The binder covered a patch of strands on the MJ1316 RNA cyclic group end recognition domain-containing protein from Thermocladium, along with neighboring helices and loops. On this surface, hydrophobic side chains lay among acidic and basic ones.

Target sequence: MVTIREVLNKLKWTGAAGDFEVTYVSRGAPNDEVTIQASSILELLHDGFVVEMEGSRTYIPYHRVVLIRSKSGEVLLDRRRR

Starting antibody Fv: VH: QVQLQESGPGLVKPSQTLSLTCTVSAYSISDFSEWNWIRQHPGKGLEWIGYIRSSGSTNYNPSLKSRVTISRDTSKNQFSLKLSSVTAADTAVYYCARFRFLGSEASWGQGTTLTVSS VL: DIQMTQSPSSLSASVGDRVTITCRASQNIGDFLAWYQQKPGKVPKPLIYSASNLQSGVPSRFSGSGSGTDFTLTISSLQPEDVATYFCHQSRRLPLTFGAGTKLELK

Predicted structure:
């Protein structure tokens, strides 16, 4: 099974991060989810990543990620199922 | 380990544009990171100027935003600072740096002194 | 903007002393705090990342603690080579900001 970290590292290696979006669970957000451009990731760590949104930096654990997909509809990871 | 090296003129006249380049080795500037410019006035603390991200997106310190442009040349693995309309107040040591946030790797160039003098 | 207030602005201590330097953020910055050491004419040297993690190659007498708004850098037993200015740095929110520094001198 491919991990969130492995998928994101591949986007980094291939230079494709600008073509993909990452959705993660965030309590309090609309529908309790936030979607970011993968190119907004600043740092990949062992158990999560750092993202910048509107000038703020936030640590997101990998286990909160539910979807990674391209703008063209290619899905690299989907964990929305229970 | 990523290495950074600043280059540019040591002396610039008032009202001119400062232009500095940071050459990065052992790491691609297209990888996930912020590529920063920081300065330090004589005998004083550090001031963040701005960054360019791997995506090409930039952000600048509001105090300098009207005069700052940061750009990159991915084919040369370089990023650059332009600061317009310089005055004596812009005399400082200028550093390029790759910051880490929660991870262990933080890297700074050795610094280059810019003097603004007529 | 997040202000980083360091205390004290300067101090003198003897070899072997325990030295404590504090940094207070004007807003909660979580663990997005680093400590740097800078000697005259030298580039800032990273000491602590993520508030409490020792940078590789830094002597174990250095430690960092705190989270949120209140942070501390501790030197457990001061050595002569530790004479320097120490800065904290927050990376939680733009613009990135630094403490004004703490100048540490040897008695």
């Amino acid at each position: 099974m491919v991990t969130i970290r492995e998928v994101l590292n591949k986007l980094k290696w291939t230079g494709a991060a600008g073509d993909f979006e990452v959705t993660y669970v965030s309590r309090g957000a609309p529908n309790d989810e936030v979607t970011i451009q993968a190119s907004s990731i600043l740092e990949l760590l062992h158990d999560g990543f750092v993202v910048e949104m509107e000038g703020s930096r936030t640590y997101i654990p990998y286990h909160r990620v539910v979807l990674i997909r391209s703008k063209s509809g290619e899905v690299l990871l989907d964990r929305r199922r229970r | 380990q990523v290495q950074l090296q600043e280059s540019g003129p040591g002396l610039v006249k008032p009202s001119q544009t400062l232009s500095l380049t940071c050459t990065v080795s052992a790491y691609s500037i297209s990888d996930f990171s912020e590529w920063n410019w920081i300065r330090q006035h004589p005998g004083k603390g550090l001031e963040w100027i701005g960054y360019i991200r791997s995506s090409g997106s930039t952000n600048y310190n509001p105090s300098l935003k009207s005069r700052v442009t940061i750009s990159r040349d991915t084919s040369k693995n370089q990023f650059s600072l332009k600061l317009s309309s310089v005055t004596a107040a812009d005399t400082a040591v200028y550093y390029c740096a790759r910051f880490r946030f929660l991870g262990s790797e933080a890297s700074w160039g050795q610094g280059t002194t810019l003097t603004v003098s007529s | 903007d997040i202000q980083m207030t360091q205390s004290p602005s300067s101090l003198s201590a003897s070899v072997g002393d325990r030295v404590t330097i504090t940094c207070r953020a004007s807003q909660n910055i979580g663990d997005f705090l680093a400590w740097y050491q800078q000697k005259p004419g030298k580039v800032p040297k990273p000491l602590i990342y993520s508030a409490s993690n020792l940078q590789s190659g830094v002597p174990s007498r250095f430690s960092g603690s705190g989270s949120g708004t209140d942070f501390t850098l501790t030197i457990s037993s001061l050595q002569p080579e530790d004479v320097a200015t120490y800065f904290c740095h927050q990376s939680r929110r733009l613009p990135l900001t630094f403490g004004a520094g703490t100048k540490l001198e040897l008695k």

Every structure and binding outcome here was computed, so each is a plausible estimate rather than a measurement. Binder residues carry H: (heavy chain) or L: (light chain), and target residues have no prefix. Numbering is sequential along each chain.

At the start, CDR-H3 lay across L42, E43, L45, V50 and Y59. CDR-H1 reached the helical K12, CDR-H2 met E52, and the light chain covered G55 through T58. This antibody was the first lead, and each design was built on the current lead.

## Design 1

For L:F32->Q in CDR-L1, the predicted binding verdict was strongly unfavorable. The phenylalanine had rested against V50, R57 and T58, and with glutamine the antibody could not be placed reliably. A flexible, polar amide probably could not replace a broad ring on these strands.

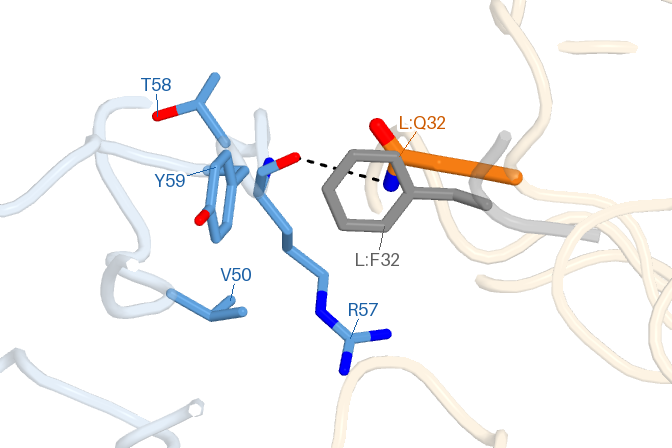
L:F32->Q near V50, R57, T58 and Y59, with the old side chain gray, the new one orange and target residues blue. Here and below, any dashes link polar atoms that lie close in one sampled model; the text goes by what most predictions agree on, which may be fewer bonds.

## Design 2

H:F101->H in CDR-H3 was predicted to make a tighter binder, and it became the current lead. Phenylalanine had contacted L42, E43, V50 and R57. Histidine kept the L42 contact and the backbone hydrogen bond to E43, and added a hydrogen bond to R57. A ring with polar nitrogens may better suit a site bordered by charges.

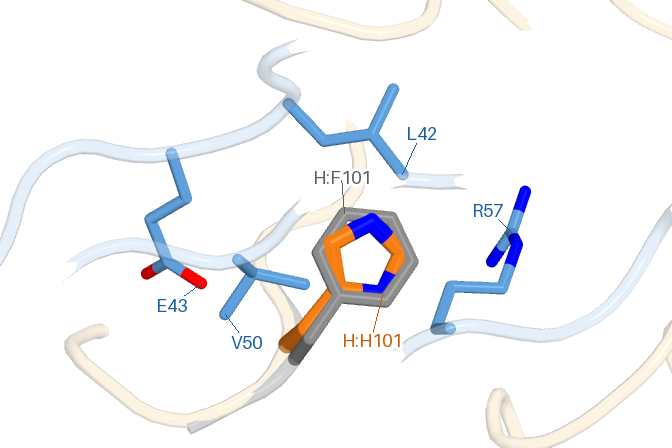
H:F101->H among L42, E43, V50 and R57.

## Design 3

With L:R93->G in CDR-L3, modelled affinity was lower than the current lead's. Arginine had only grazed G55, S56 and R57, and glycine still brushed G55 and S56. Elsewhere, H:Y51 lost its packing against E52. The local contacts explain little, though glycine may have loosened a loop that bound through its backbone.

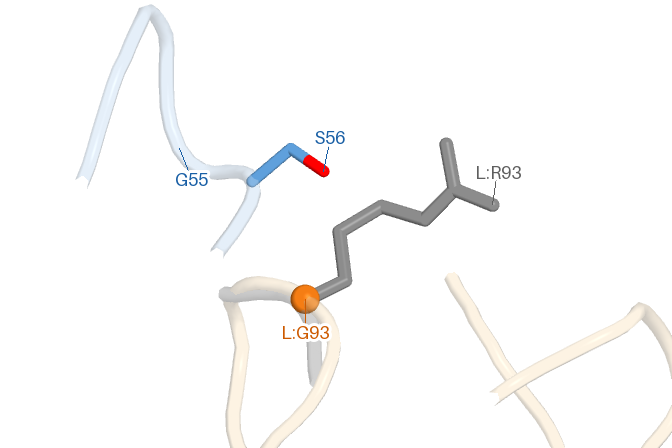
L:R93->G beside G55 and S56.

## Design 4

The computed binding call for L:S91->W with L:R92->Y, both in CDR-L3, was a large loss. Both original residues had made backbone hydrogen bonds with R57, and the variant had no dependable binding position. The bulky rings may have crowded R57, but neither was tested alone.

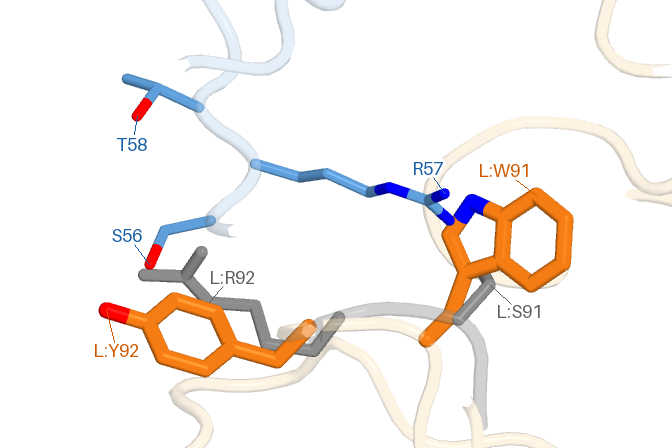
L:S91->W and L:R92->Y near S56, R57 and T58.

## Design 5

For H:D31->E in CDR-H1, the predicted verdict was neutral, and the current lead stayed. Aspartate and glutamate both lay against K12. Lengthening the acid apparently added nothing, even beside a lysine.

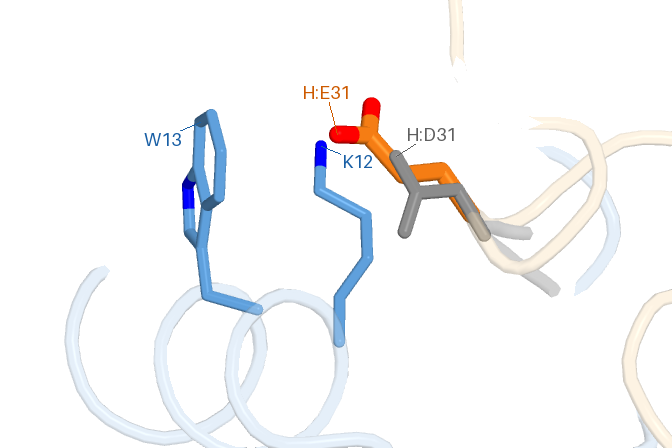
H:D31->E beside K12 and W13.

## Design 6

H:L102->I with H:G103->F, both in CDR-H3, was expected to make a much looser binder. Leucine had touched L45, V50 and Y59, whereas isoleucine reached only V50, and the new phenylalanine found no lasting partner. Both positions lost their backbone hydrogen bonds to E43. Branching near the backbone, replacing glycine, or both may have distorted the loop.

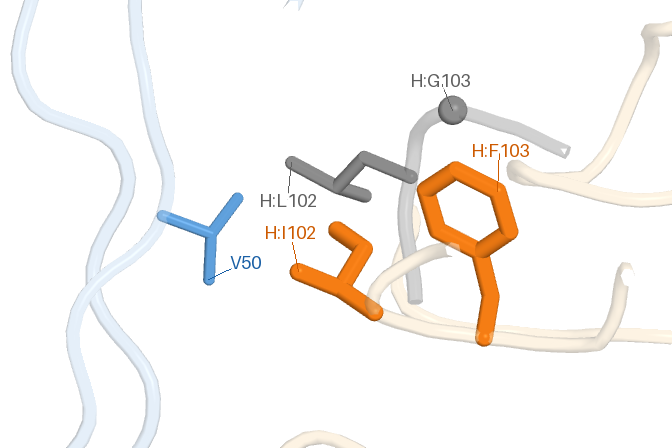
H:L102->I and H:G103->F near V50, with the old binder laid onto the new pose.

## Design 7

With H:Y51->K in CDR-H2 and H:L102->F in CDR-H3, computed affinity was lower. Lysine replaced tyrosine's hydrogen bond and packing at E52 with a salt bridge, but sat near the positive R57. Phenylalanine kept L45 and Y59 while losing V50 and the backbone bond to E43.

Elsewhere, L:L94 gained contact with E52, but H:H101 lost L42, H:G103 lost its E43 bond, and L:F32 lost V50. The new salt bridge seemingly could not offset this wider disruption.

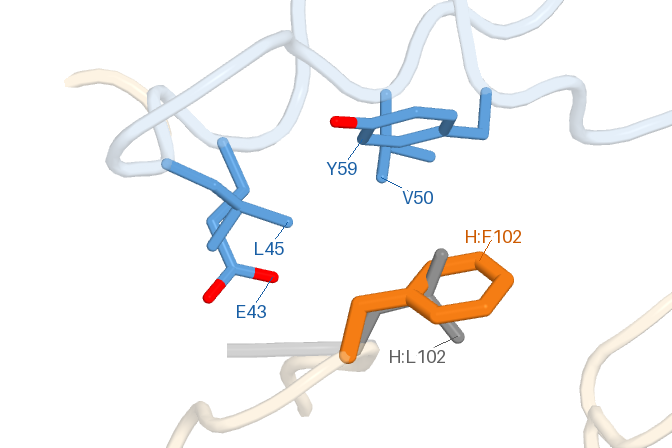
H:L102->F among E43, L45, V50 and Y59.

## Design 8

The predicted call for H:D31->L in CDR-H1 with L:R93->K in CDR-L3 was a gain, and both mutations were carried forward. Leucine kept the K12 contact and also reached W13, while lysine skimmed G55, S56 and R57 as arginine had. Hydrophobic contact with the tryptophan is a plausible explanation, although the mutations were not separated.

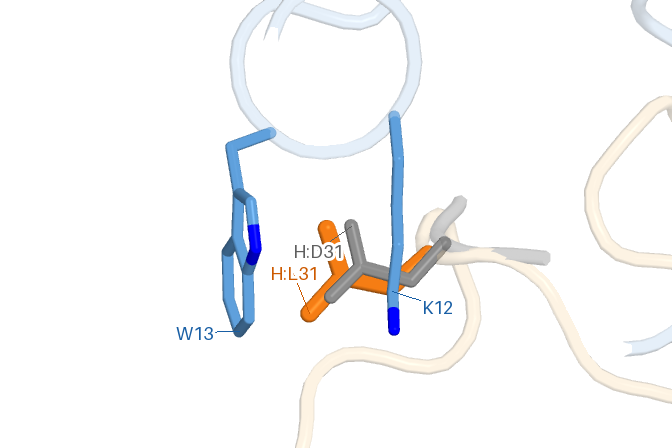
H:D31->L beside K12 and W13.

## Design 9

For H:S30->T in CDR-H1 with the reversion H:H101->F, the modelled verdict was strongly unfavorable. Neither serine nor threonine engaged the target consistently. Phenylalanine lay against L42, E43, V50 and R57 but lacked histidine's hydrogen bond to R57, and H:Y51 lost its hold on E52. This agreed with design 2, though threonine may have added to the damage.

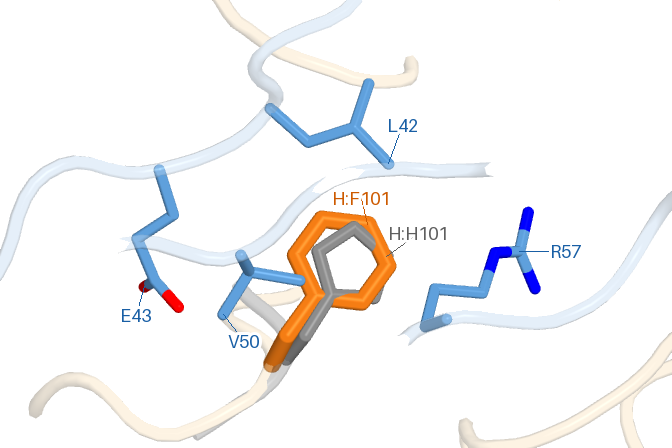
H:H101->F among L42, E43, V50 and R57.

## Design 10

H:F32->M in CDR-H1 with H:R53->D in CDR-H2 was predicted to loosen binding. Methionine retained K12, I41 and L44 but not A17. Nearby, H:Y27 gained W13, H:L31 lost K12, and H:R98 came close to that like-charged lysine.

H:R53 had touched L42 and formed a salt bridge with E52, and aspartate did neither. A short acid seems poorly matched to that glutamate, but its effect was not isolated.

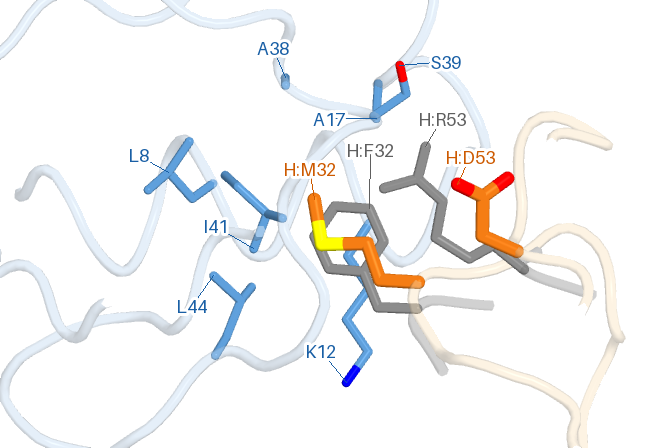
H:F32->M and H:R53->D, shown with K12, A17, I41 and L44.

## Design 11

With H:R100->N in CDR-H3 and L:F32->Q, expected affinity was far lower. Arginine had formed a salt bridge with E43, and phenylalanine had covered V50, R57 and T58. No trustworthy complex emerged. Because L:F32->Q had done the same alone, this said little about H:R100.

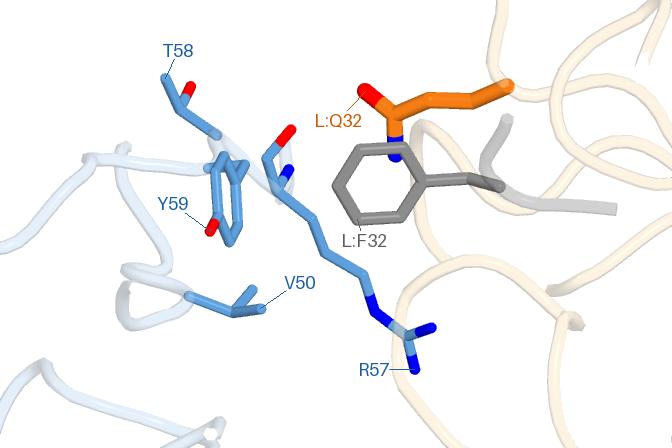
L:F32->Q near V50, R57, T58 and Y59.

## Design 12

The computed call for H:F32->M with L:Q55->E in CDR-L2 was a gain, and both entered the current lead. Methionine again held K12, I41 and L44 without A17, and H:L31 again lost K12. Neither L:Q55 nor L:E55 made a persistent target contact, so the contacts do not explain the gain. The contrast with design 10 cast suspicion on H:R53->D, although L:E55 could also have helped indirectly.

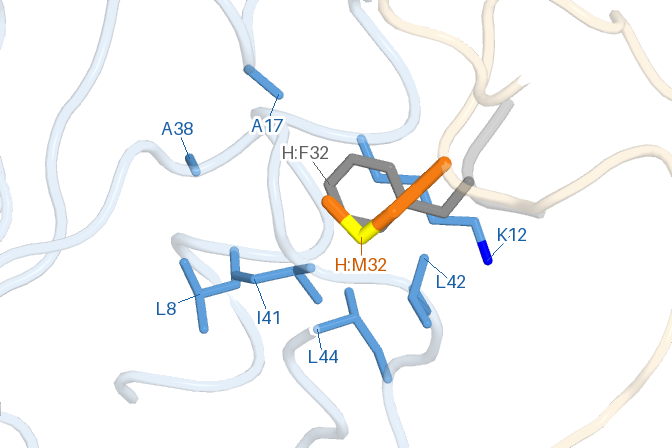
H:F32->M among K12, A17, I41 and L44.

## Design 13

For L:S91->T with L:K93->R in CDR-L3, the predicted verdict was neutral, and neither was kept. Threonine preserved the backbone hydrogen bond to R57, and arginine, like lysine, only brushed G55 and S56. The loop appeared to tolerate these conservative exchanges.

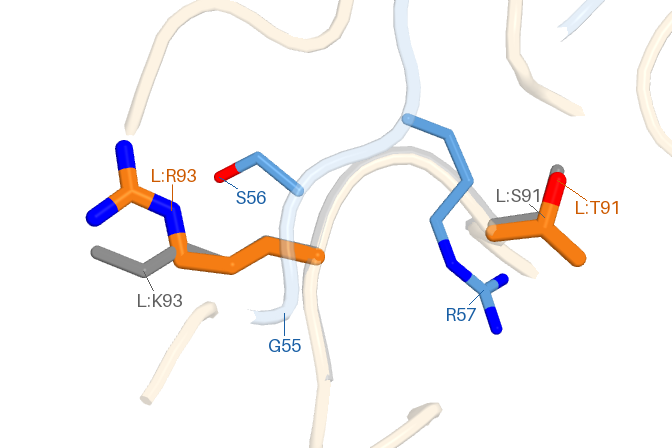
L:S91->T and L:K93->R beside G55, S56 and R57.

## Design 14

H:R53->K with H:L102->I was modelled as a much looser binder. Lysine kept the L42 contact and made a salt bridge to E52, which arginine no longer made in the current lead. Isoleucine retained L45, V50 and Y59 but lost the backbone bond to E43. Elsewhere, L:L94 lost R57, and H:E34 was no longer close to the like-charged E52.

Every replacement of H:L102 had broken that E43 bond, suggesting that leucine supported the loop's shape, although each came with another mutation.

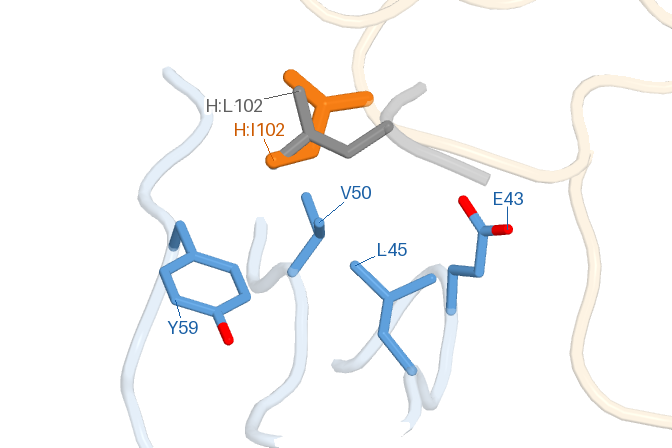
H:L102->I among E43, L45, V50 and Y59.

## Design 15

With L:F32->G and L:R92->S, predicted affinity was far lower. Glycine removed the ring that had covered V50, R57 and T58, while serine replaced a residue hydrogen-bonded to the R57 backbone. The antibody's placement became uncertain. Losing the ring may have been enough, as in design 1, but serine's share is unknown.

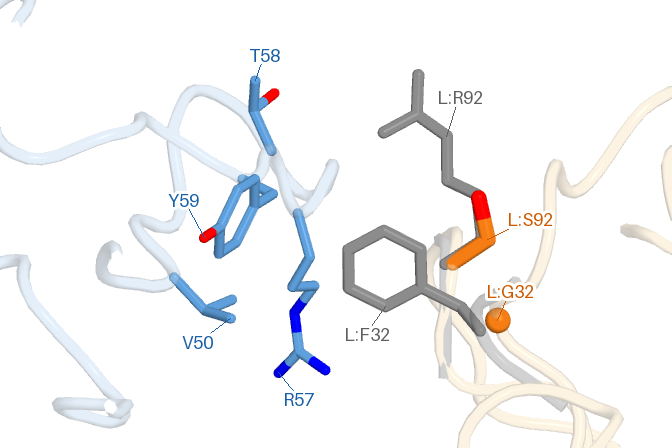
L:F32->G and L:R92->S near V50, R57, T58 and Y59, with the variant laid onto the earlier design's pose.

## The resulting antibody

Design 12 was the best overall, with a confidently modelled interface and far better predicted binding than the start. It carried H:D31->L, H:F32->M, H:F101->H, L:Q55->E and L:R93->K.

Final sequence: VH: QVQLQESGPGLVKPSQTLSLTCTVSAYSISLMSEWNWIRQHPGKGLEWIGYIRSSGSTNYNPSLKSRVTISRDTSKNQFSLKLSSVTAADTAVYYCARFRHLGSEASWGQGTTLTVSS VL: DIQMTQSPSSLSASVGDRVTITCRASQNIGDFLAWYQQKPGKVPKPLIYSASNLESGVPSRFSGSGSGTDFTLTISSLQPEDVATYFCHQSRKLPLTFGAGTKLELK

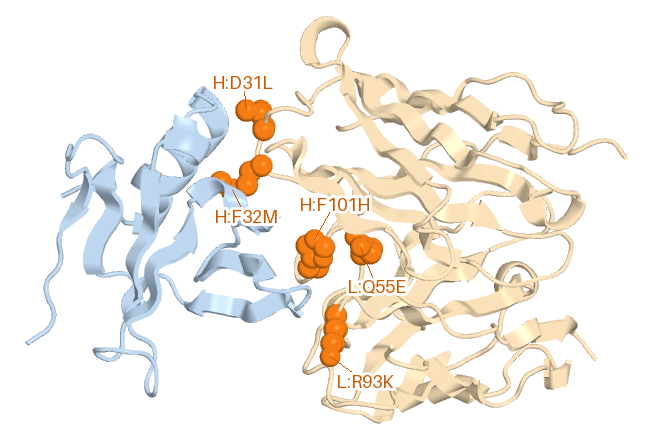
The final complex, with the target pale blue, the binder pale orange and side chains that differ from the start as orange spheres.

## What this target wanted

The predictions favored a binder anchored around E43 and R57. At E43, this meant backbone hydrogen bonds from H:H101, H:L102 and H:G103, alongside a salt bridge from H:R100. At R57, it meant the aromatic L:F32, the acidic H:E34 and backbone bonds from L:S91 and L:R92. The best-isolated improvement was the polar ring of H:H101, which also hydrogen-bonded to R57.

Around this core, the favored design placed hydrophobic side chains on nonpolar surfaces: H:L102 on L45, V50 and Y59, H:L31 on W13, and H:M32 on I41 and L44. It also kept H:Y51 bonded to E52 and the long, basic H:R53 against L42. Support for these choices came from paired mutations and was less certain.

The predictions argued against removing the L:F32 ring or putting glycine at L:93 and, more tentatively, against bulky aromatics at L:91 and L:92, an acid at H:53, or replacing H:L102 or H:G103. Preserving the CDR-H3 backbone bonds appeared more valuable than adding a salt bridge to E52.